Engineer: The site on the ribonuclease P protein component from Corynebacterium diphtheriae mixes flexible, positively charged side chains with nonpolar ones. How does a nanobody get a grip on that?

Analyst: Its loops have to offer contacts that repay the cost of displacing water. All structures and outcomes here are computed, not measured.

Engineer: The target sequence is MLPSQHKLSNSEQFRATIRKGKRAGRSTVVLHFYAEATAGNLATAGGPRFGLVVSKAVGNAVTRHRVSRQLRHVVIAMKDQFPASSHVVVRALPPAATASSEELRADVQAALDKLNRKR

The starting nanobody, numbered sequentially and not by an antibody scheme, is QVQLVESGGGSVQAGGSLRLSCAASGKTSSIHALGWFRQAPGKEREGVAALVRFNGKTYYADSVKGRFTVSLDNAKNTVYLQMNSLKPEDTALYYCAAYDLGYTGYDPDDDGAYWGQGTQVTVSA

Co-folded model of the target and the binder:
């Protein structure tokens, strides 16, 4: 489970991040990144907030649970690379079903690097 | 707005081969990945194979590795699934799916893909 200070709280935060955010796709994931206006930074002093989208396109329930757990570990390990005010959604693609944790991390890292170049 | 049309399904005896095609039309330039899924009666839909456009990497379910090959013809916007050494267990409705980087929906049950209508594959013993 993501720590509550690093978790998107509701559906609207997910949708806003996906609709308003920048996005980059790699083999196993699509990364959505949205930085809120600076006026909200005090409320989010606990660091970036993450949401995961792991749908039935990734596989059965056992597979989806495993991929969700892997991605939770990846984003928490990388949290210091995201602004404290940012909202981040990681969408797993079907290849994530057979990816190692290291492959998932490499793809999330590469997607973030691509988004940083688009700034 | 992508439309996917599968074809190539049919009946074949165990040990035989079939080749499925999935033609994509519409706004196809932002399609990031394509995949094949299948659903047998009374079972959940399961992933079979996937291909990522930008690097050509392919991914397979363990149950089909070594027997199935996914490929893409970019000029025709068509993904193929070559199915060899077919078994009765491969009998299912086979669907094509395309993941679009422009997809902005969020619903826990929404898989973020465009889906075809499916093509039936029946493998008899």

I begin with T104D+G105D+P108E in the binder's CDR3. Thr104 grazes the target's Ile18 and Arg23, the Gly105 backbone hydrogen-bonds to Arg91, and Pro108 has no lasting contact. What is the net effect on binding?

Analyst: Essentially none is predicted, so the parent sequence, our best so far, stays. Asp105 forms salt bridges with the target's Arg15 and Arg19, Asp104 makes only glancing contacts, and Glu108 finds no partner. Exposed ion pairs may barely repay the water they displace, or the edits may offset each other.

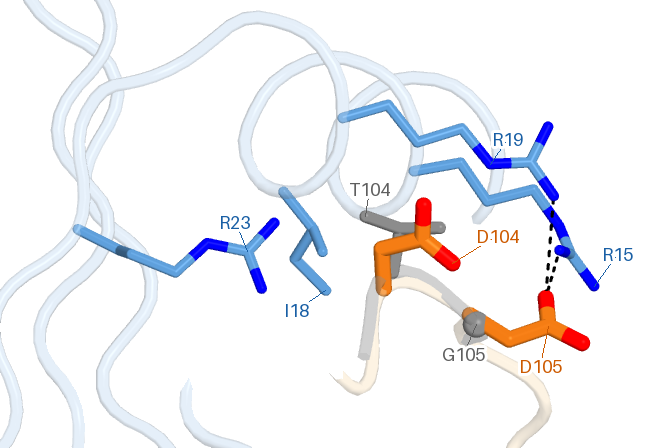
G105D and T104D near the target's Arg15, Ile18, Arg19 and Arg23, with old side chains gray, new ones orange and target residues blue. Each close-up shows one of several predicted models, with close polar atoms joined by dashes; some don't hold up in repeat predictions, and the text doesn't count them.

Engineer: In CDR3, Tyr103 rests against the target's Arg91. Summarise the binding consequence of Y103L.

Analyst: Reduced binding is predicted. Leu103 holds no steady contact, and the binder's Gly102 loses its backbone hydrogen bond to Arg23. A flat ring probably suits the arginine better than a shorter, branched chain.

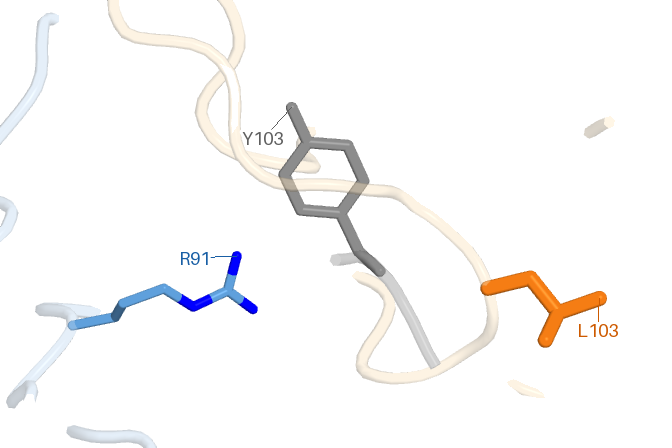
Y103L beside the target's Arg91.

Engineer: The binder's Gly105 bonds to Arg91, Asp111 touches Ala57, and Tyr106 nestles among the target's Ser11, Phe14, Arg15, Ile18 and Val53. After G105P+Y106L+D111E, how well does it bind?

Analyst: Far less well, by prediction, with no reliable placement on the target. Proline restricts the backbone and leucine removes a broadly engaged ring, but this design cannot separate the causes.

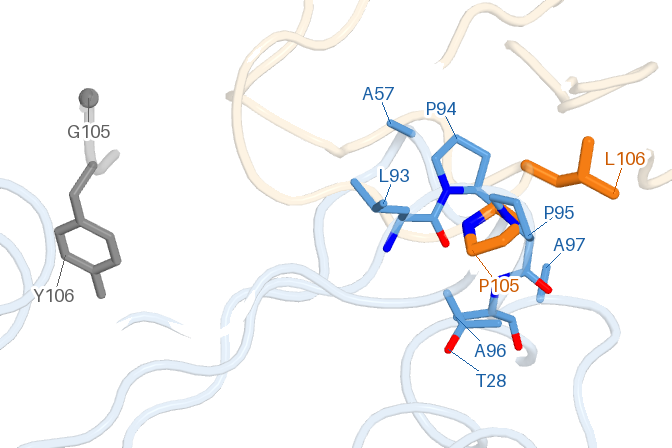
Y106L and G105P laid onto the earlier design's pose, with target residues including Thr28, Ala57, Leu93, Pro94 and Pro95.

Engineer: Phe54 in CDR2 lies against the target's Arg26. In CDR3, Leu101 touches Val30 and bonds through its backbone to Arg23, while Asp110 brushes Ser55. Would F54D+L101W+D110Y be worth keeping?

Analyst: No, predicted binding declines sharply, and the binding geometry becomes uncertain. Tryptophan might crowd the space by Val30, or the lost ring at 54 might matter. No single edit can take the blame.

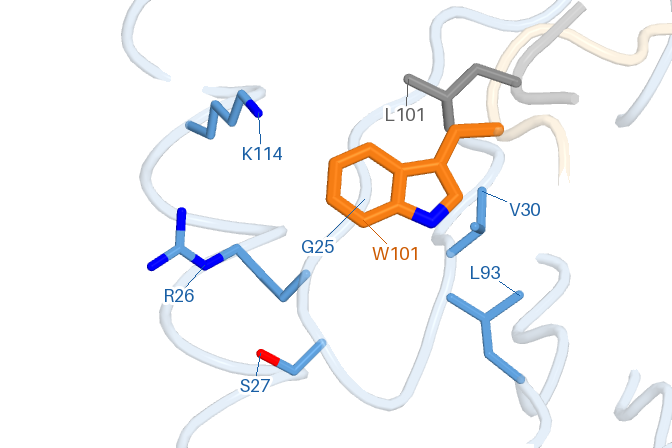
L101W with the target's Gly25, Arg26, Ser27, Val30, Leu93 and Lys114.

Engineer: Take Y106L alone, at the tyrosine lying between the target's Phe14-bearing helix and Val53 on a strand. What is the net effect?

Analyst: A large predicted loss, with no dependable pose. Leucine is hydrophobic too, so the patch probably needs the ring's reach and shape. This edit could by itself account for the earlier loss in combination.

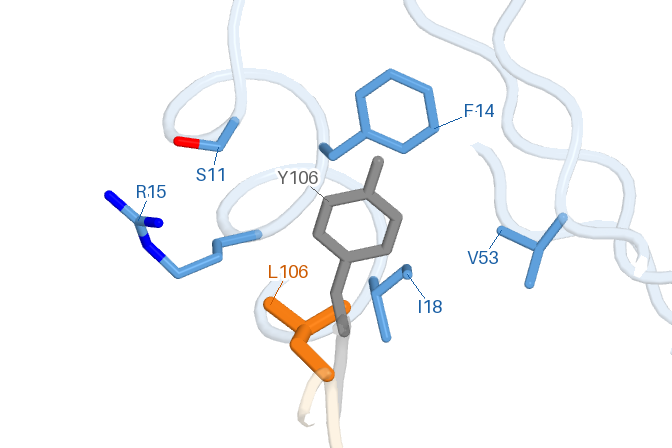
Y106L among the target's Ser11, Phe14, Arg15, Ile18 and Val53.

Engineer: The binder's Gly105 meets Arg91 through its backbone. What does G105N do to binding?

Analyst: Predicted binding is about unaltered, and the parent sequence stays. Asn105 keeps that bond, although the binder's Gly102 loses its bond to Arg23 and Tyr103 slips off Arg91. There seems to be room for a side chain, but this one adds nothing.

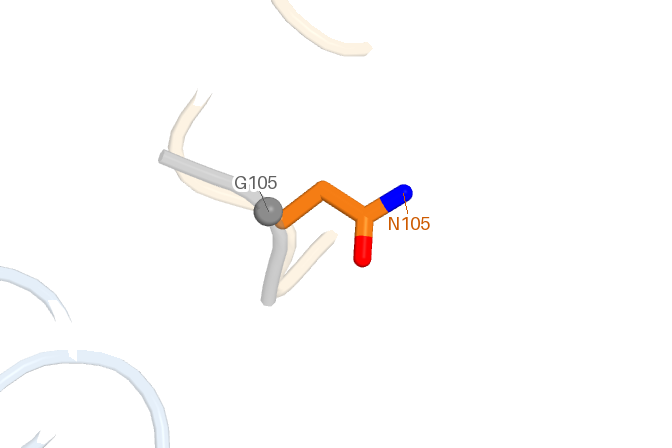
G105N, with no target residue close enough to be drawn.

Engineer: Leu101 touches the target's Val30 and bonds to Arg23, both on strands. After L101S, how well does the nanobody bind?

Analyst: Much less well, according to the prediction, and it has no convincing placement. Serine could still offer the backbone bond, which suggests that leucine's nonpolar bulk matters.

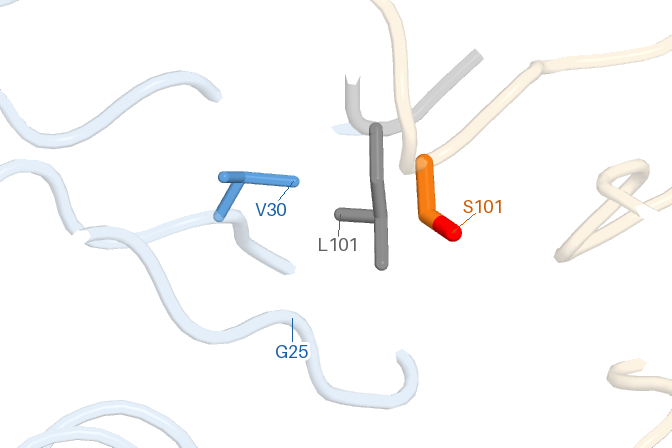
L101S near the target's Gly25 and Val30.

Engineer: At that same leucine against Val30, would L101K be worth adopting?

Analyst: No, predicted binding declines, though less than with serine. Lys101 only skims Arg23, and both the Val30 contact and the binder's Gly102 bond disappear. Tyr59 in CDR2 picks up the target's Thr98 and Ala99, without making up the difference. A charged tip probably suits this nonpolar spot poorly.

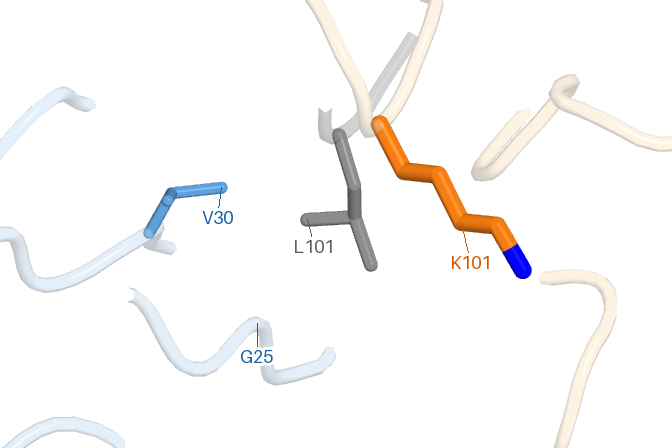
L101K near the target's Gly25 and Val30.

Engineer: Next is F54L+L101M+Y106I, at the binder residues touching Arg26, Val30 and the Phe14 patch respectively. What is the net effect?

Analyst: A large loss is predicted, and the complex cannot be placed with confidence. All three replacements are hydrophobic, so that property alone seems insufficient. The missing Tyr106 ring is a suspect, but these edits are not isolated.

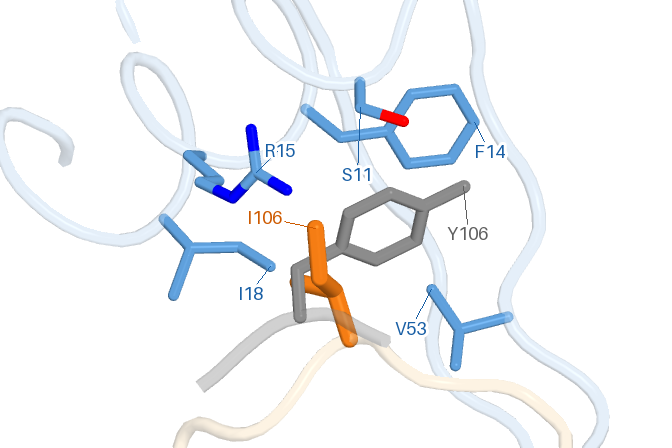
Y106I among the target's Ser11, Phe14, Arg15, Ile18 and Val53.

Engineer: Leu101 touches Val30, with the target's Arg23 at its backbone. Summarise the consequence of L101E.

Analyst: Greatly reduced binding is predicted, with no trustworthy pose. A nearby arginine apparently does not make this a place for an acid. Serine, lysine and glutamate all fall short, consistent with a need for nonpolar contact. The contacts do not explain why lysine costs least.

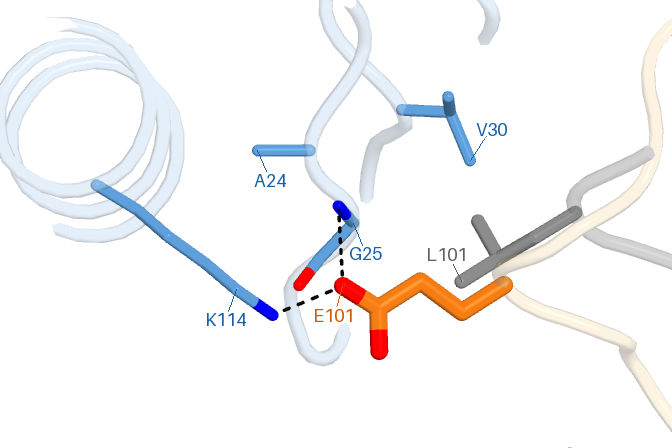
L101E with the target's Ala24, Gly25, Val30 and Lys114.

Engineer: In CDR3, Tyr103 leans on the target's Arg91, Tyr106 covers the Phe14 patch, and Gly112 grazes Arg91. After Y103M+Y106E+G112A, how well does it bind?

Analyst: Less well, by prediction. Met103 has no stable contact, and Glu106 keeps only Arg15. Ala112 meets Arg91 and Pro108 reaches Phe14, while Asp111 leaves Ala57. Losing both rings probably hurts. The drop is milder than with Y106L, perhaps because glutamate suits Arg15, though the other edits could contribute.

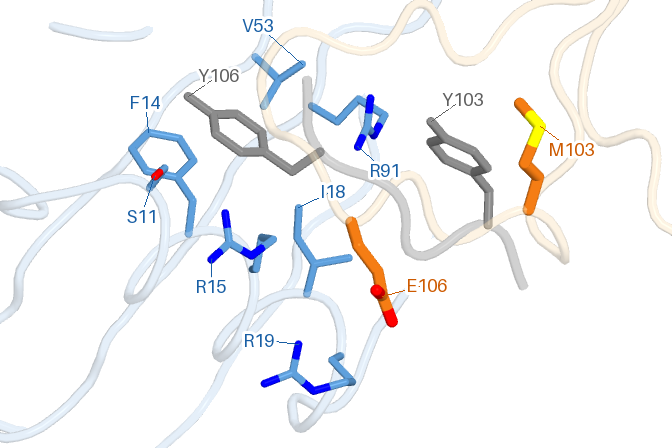
Y106E and Y103M with target residues including Phe14, Arg15, Ile18, Val53 and Arg91.

Engineer: Ala113, late in CDR3, has no lasting contact with the target. Would A113M be worth keeping?

Analyst: Yes, predicted binding improves greatly, and this becomes the parent sequence. Met113 reaches the target's Pro94, plausibly covering nonpolar surface that alanine is too short for. Elsewhere, the binder's Tyr103 and Pro108 gain backbone bonds to Arg23 and Lys56, and Asp111 moves from Ala57 to Ser55. Ala50 loses the target's Pro95 and Tyr106 loses Ser11, so the gain may partly reflect a resettled loop.

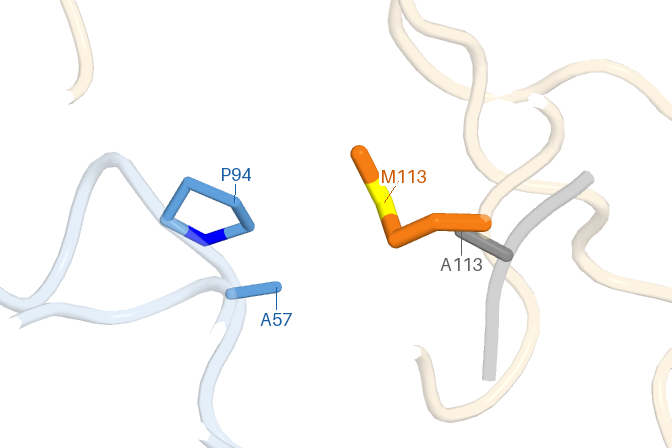
A113M beside the target's Ala57 and Pro94.

Engineer: With Met113 in place, Gly105 still bonds to the target's Arg91. What is the net effect of G105D?

Analyst: About none is predicted, so it is not kept. Asp105 only brushes Ile18 and Arg91. The binder's Tyr106 regains Ser11 and Asp111 hydrogen-bonds to Ser55, but the new Tyr103 and Pro108 bonds go, as does Asp109's salt bridge to Lys56. Gains and losses may cancel.

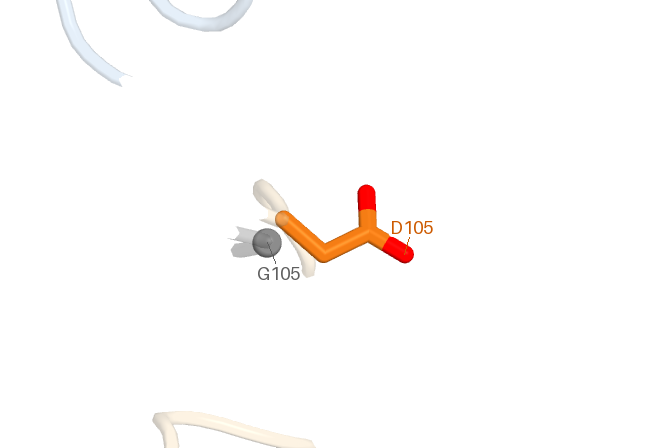
G105D, with no target residue near enough to be drawn.

Engineer: Phe54 in CDR2 rests on Arg26 in a target loop. What does F54I do to binding?

Analyst: Reduced binding is predicted. Ile54 makes only slight contact with Gly25 and Arg26. As at position 103, an aromatic face probably lies along arginine better than a branched chain does.

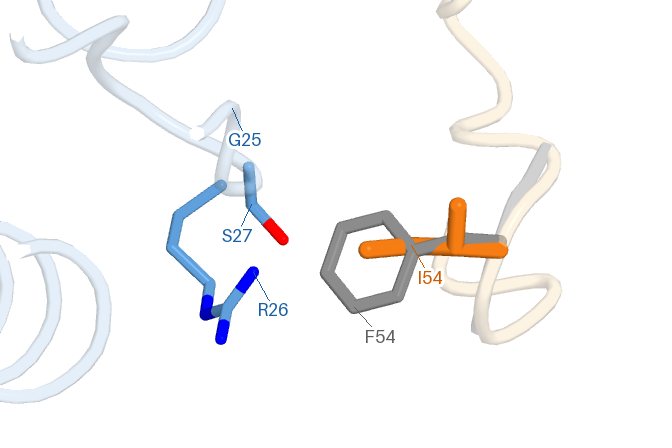
F54I near the target's Gly25, Arg26 and Ser27.

Engineer: The binder's Thr104 lightly touches Ile18, Arg19 and Arg23. After T104D alone, how well does it bind?

Analyst: Better, by prediction, and Asp104 joins Met113 in the parent sequence. It forms a salt bridge with the target's Arg23, probably turning a loose contact into a useful one. In the first design the same edit had different companions, made no such bridge and brought no overall gain, so context seems to matter.

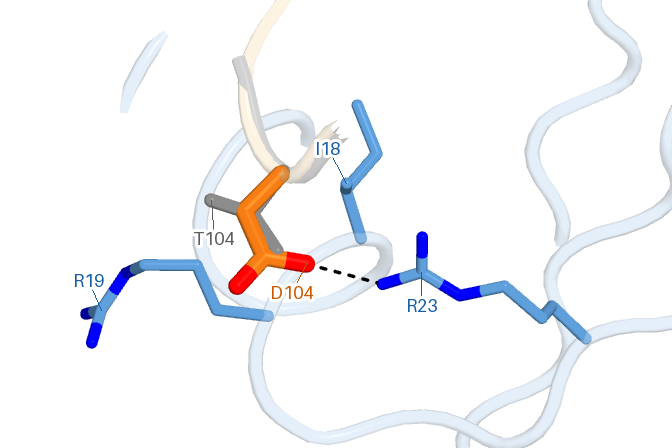
T104D beside the target's Ile18, Arg19 and Arg23.

Engineer: In CDR3, Tyr99 touches the target's Val30, Arg91 and Leu93 and hydrogen-bonds to Arg91. Gly102 grazes Arg23, and the Gly105 backbone bonds to Arg91. Would Y99F+G102D+G105D be worth keeping?

Analyst: Yes, predicted binding improves, and all three carry forward. Phe99 keeps the ring contacts without the hydrogen bond, and Asp102 bonds through its backbone to Arg23. Asp105 retains the Arg91 bond and forms salt bridges with Arg15 and Arg19. Asp104 trades its salt bridge for a backbone bond to Arg19, and Tyr106 gains contact with Arg15. Charge complementarity may help, but no edit can be credited individually, and G105D alone was neutral earlier.

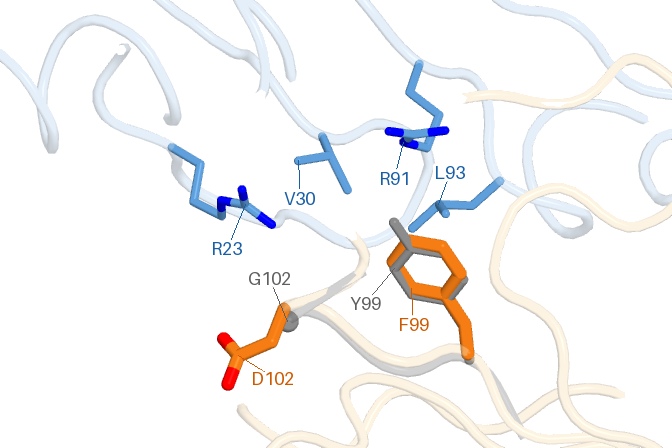
Y99F and G102D with the target's Arg23, Val30, Arg91 and Leu93.

Engineer: Which design is best overall?

Analyst: The one carrying Y99F+G102D+T104D+G105D+A113M, which has a confidently modelled interface and is predicted to bind far better than the start.

Its sequence is QVQLVESGGGSVQAGGSLRLSCAASGKTSSIHALGWFRQAPGKEREGVAALVRFNGKTYYADSVKGRFTVSLDNAKNTVYLQMNSLKPEDTALYYCAAFDLDYDDYDPDDDGMYWGQGTQVTVSA

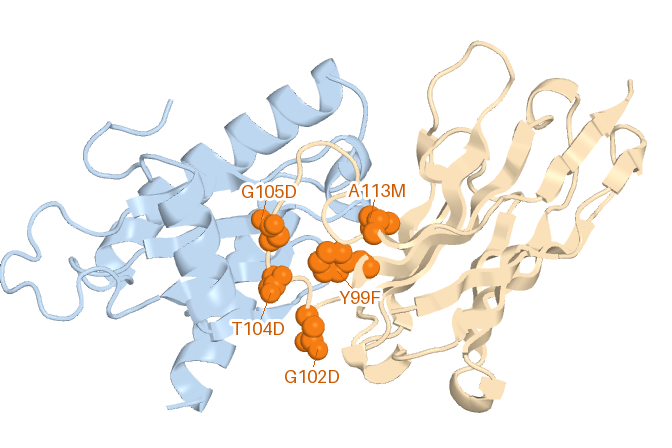
The whole final complex, with the target pale blue, the binder pale orange and side chains that differ from the start as orange spheres.

Engineer: So what does this target want from a binder?

Analyst: The predictions favor shape-matched contacts, mostly from CDR3. Keep the binder's Tyr106 on the Phe14 patch, Leu101 against Val30, and aromatic rings at 54 and 103 against Arg26 and Arg91. A long nonpolar side chain at 113, reaching Pro94, gives the largest single gain. Around those contacts, the predictions favor aspartate at 104 and accommodate it at 102 and 105, near the target's Arg15, Arg19 and Arg23, though a salt bridge does not guarantee a gain. They argue against polar or charged residues at 101, and against trading the rings at 54, 103 or 106 for aliphatic side chains.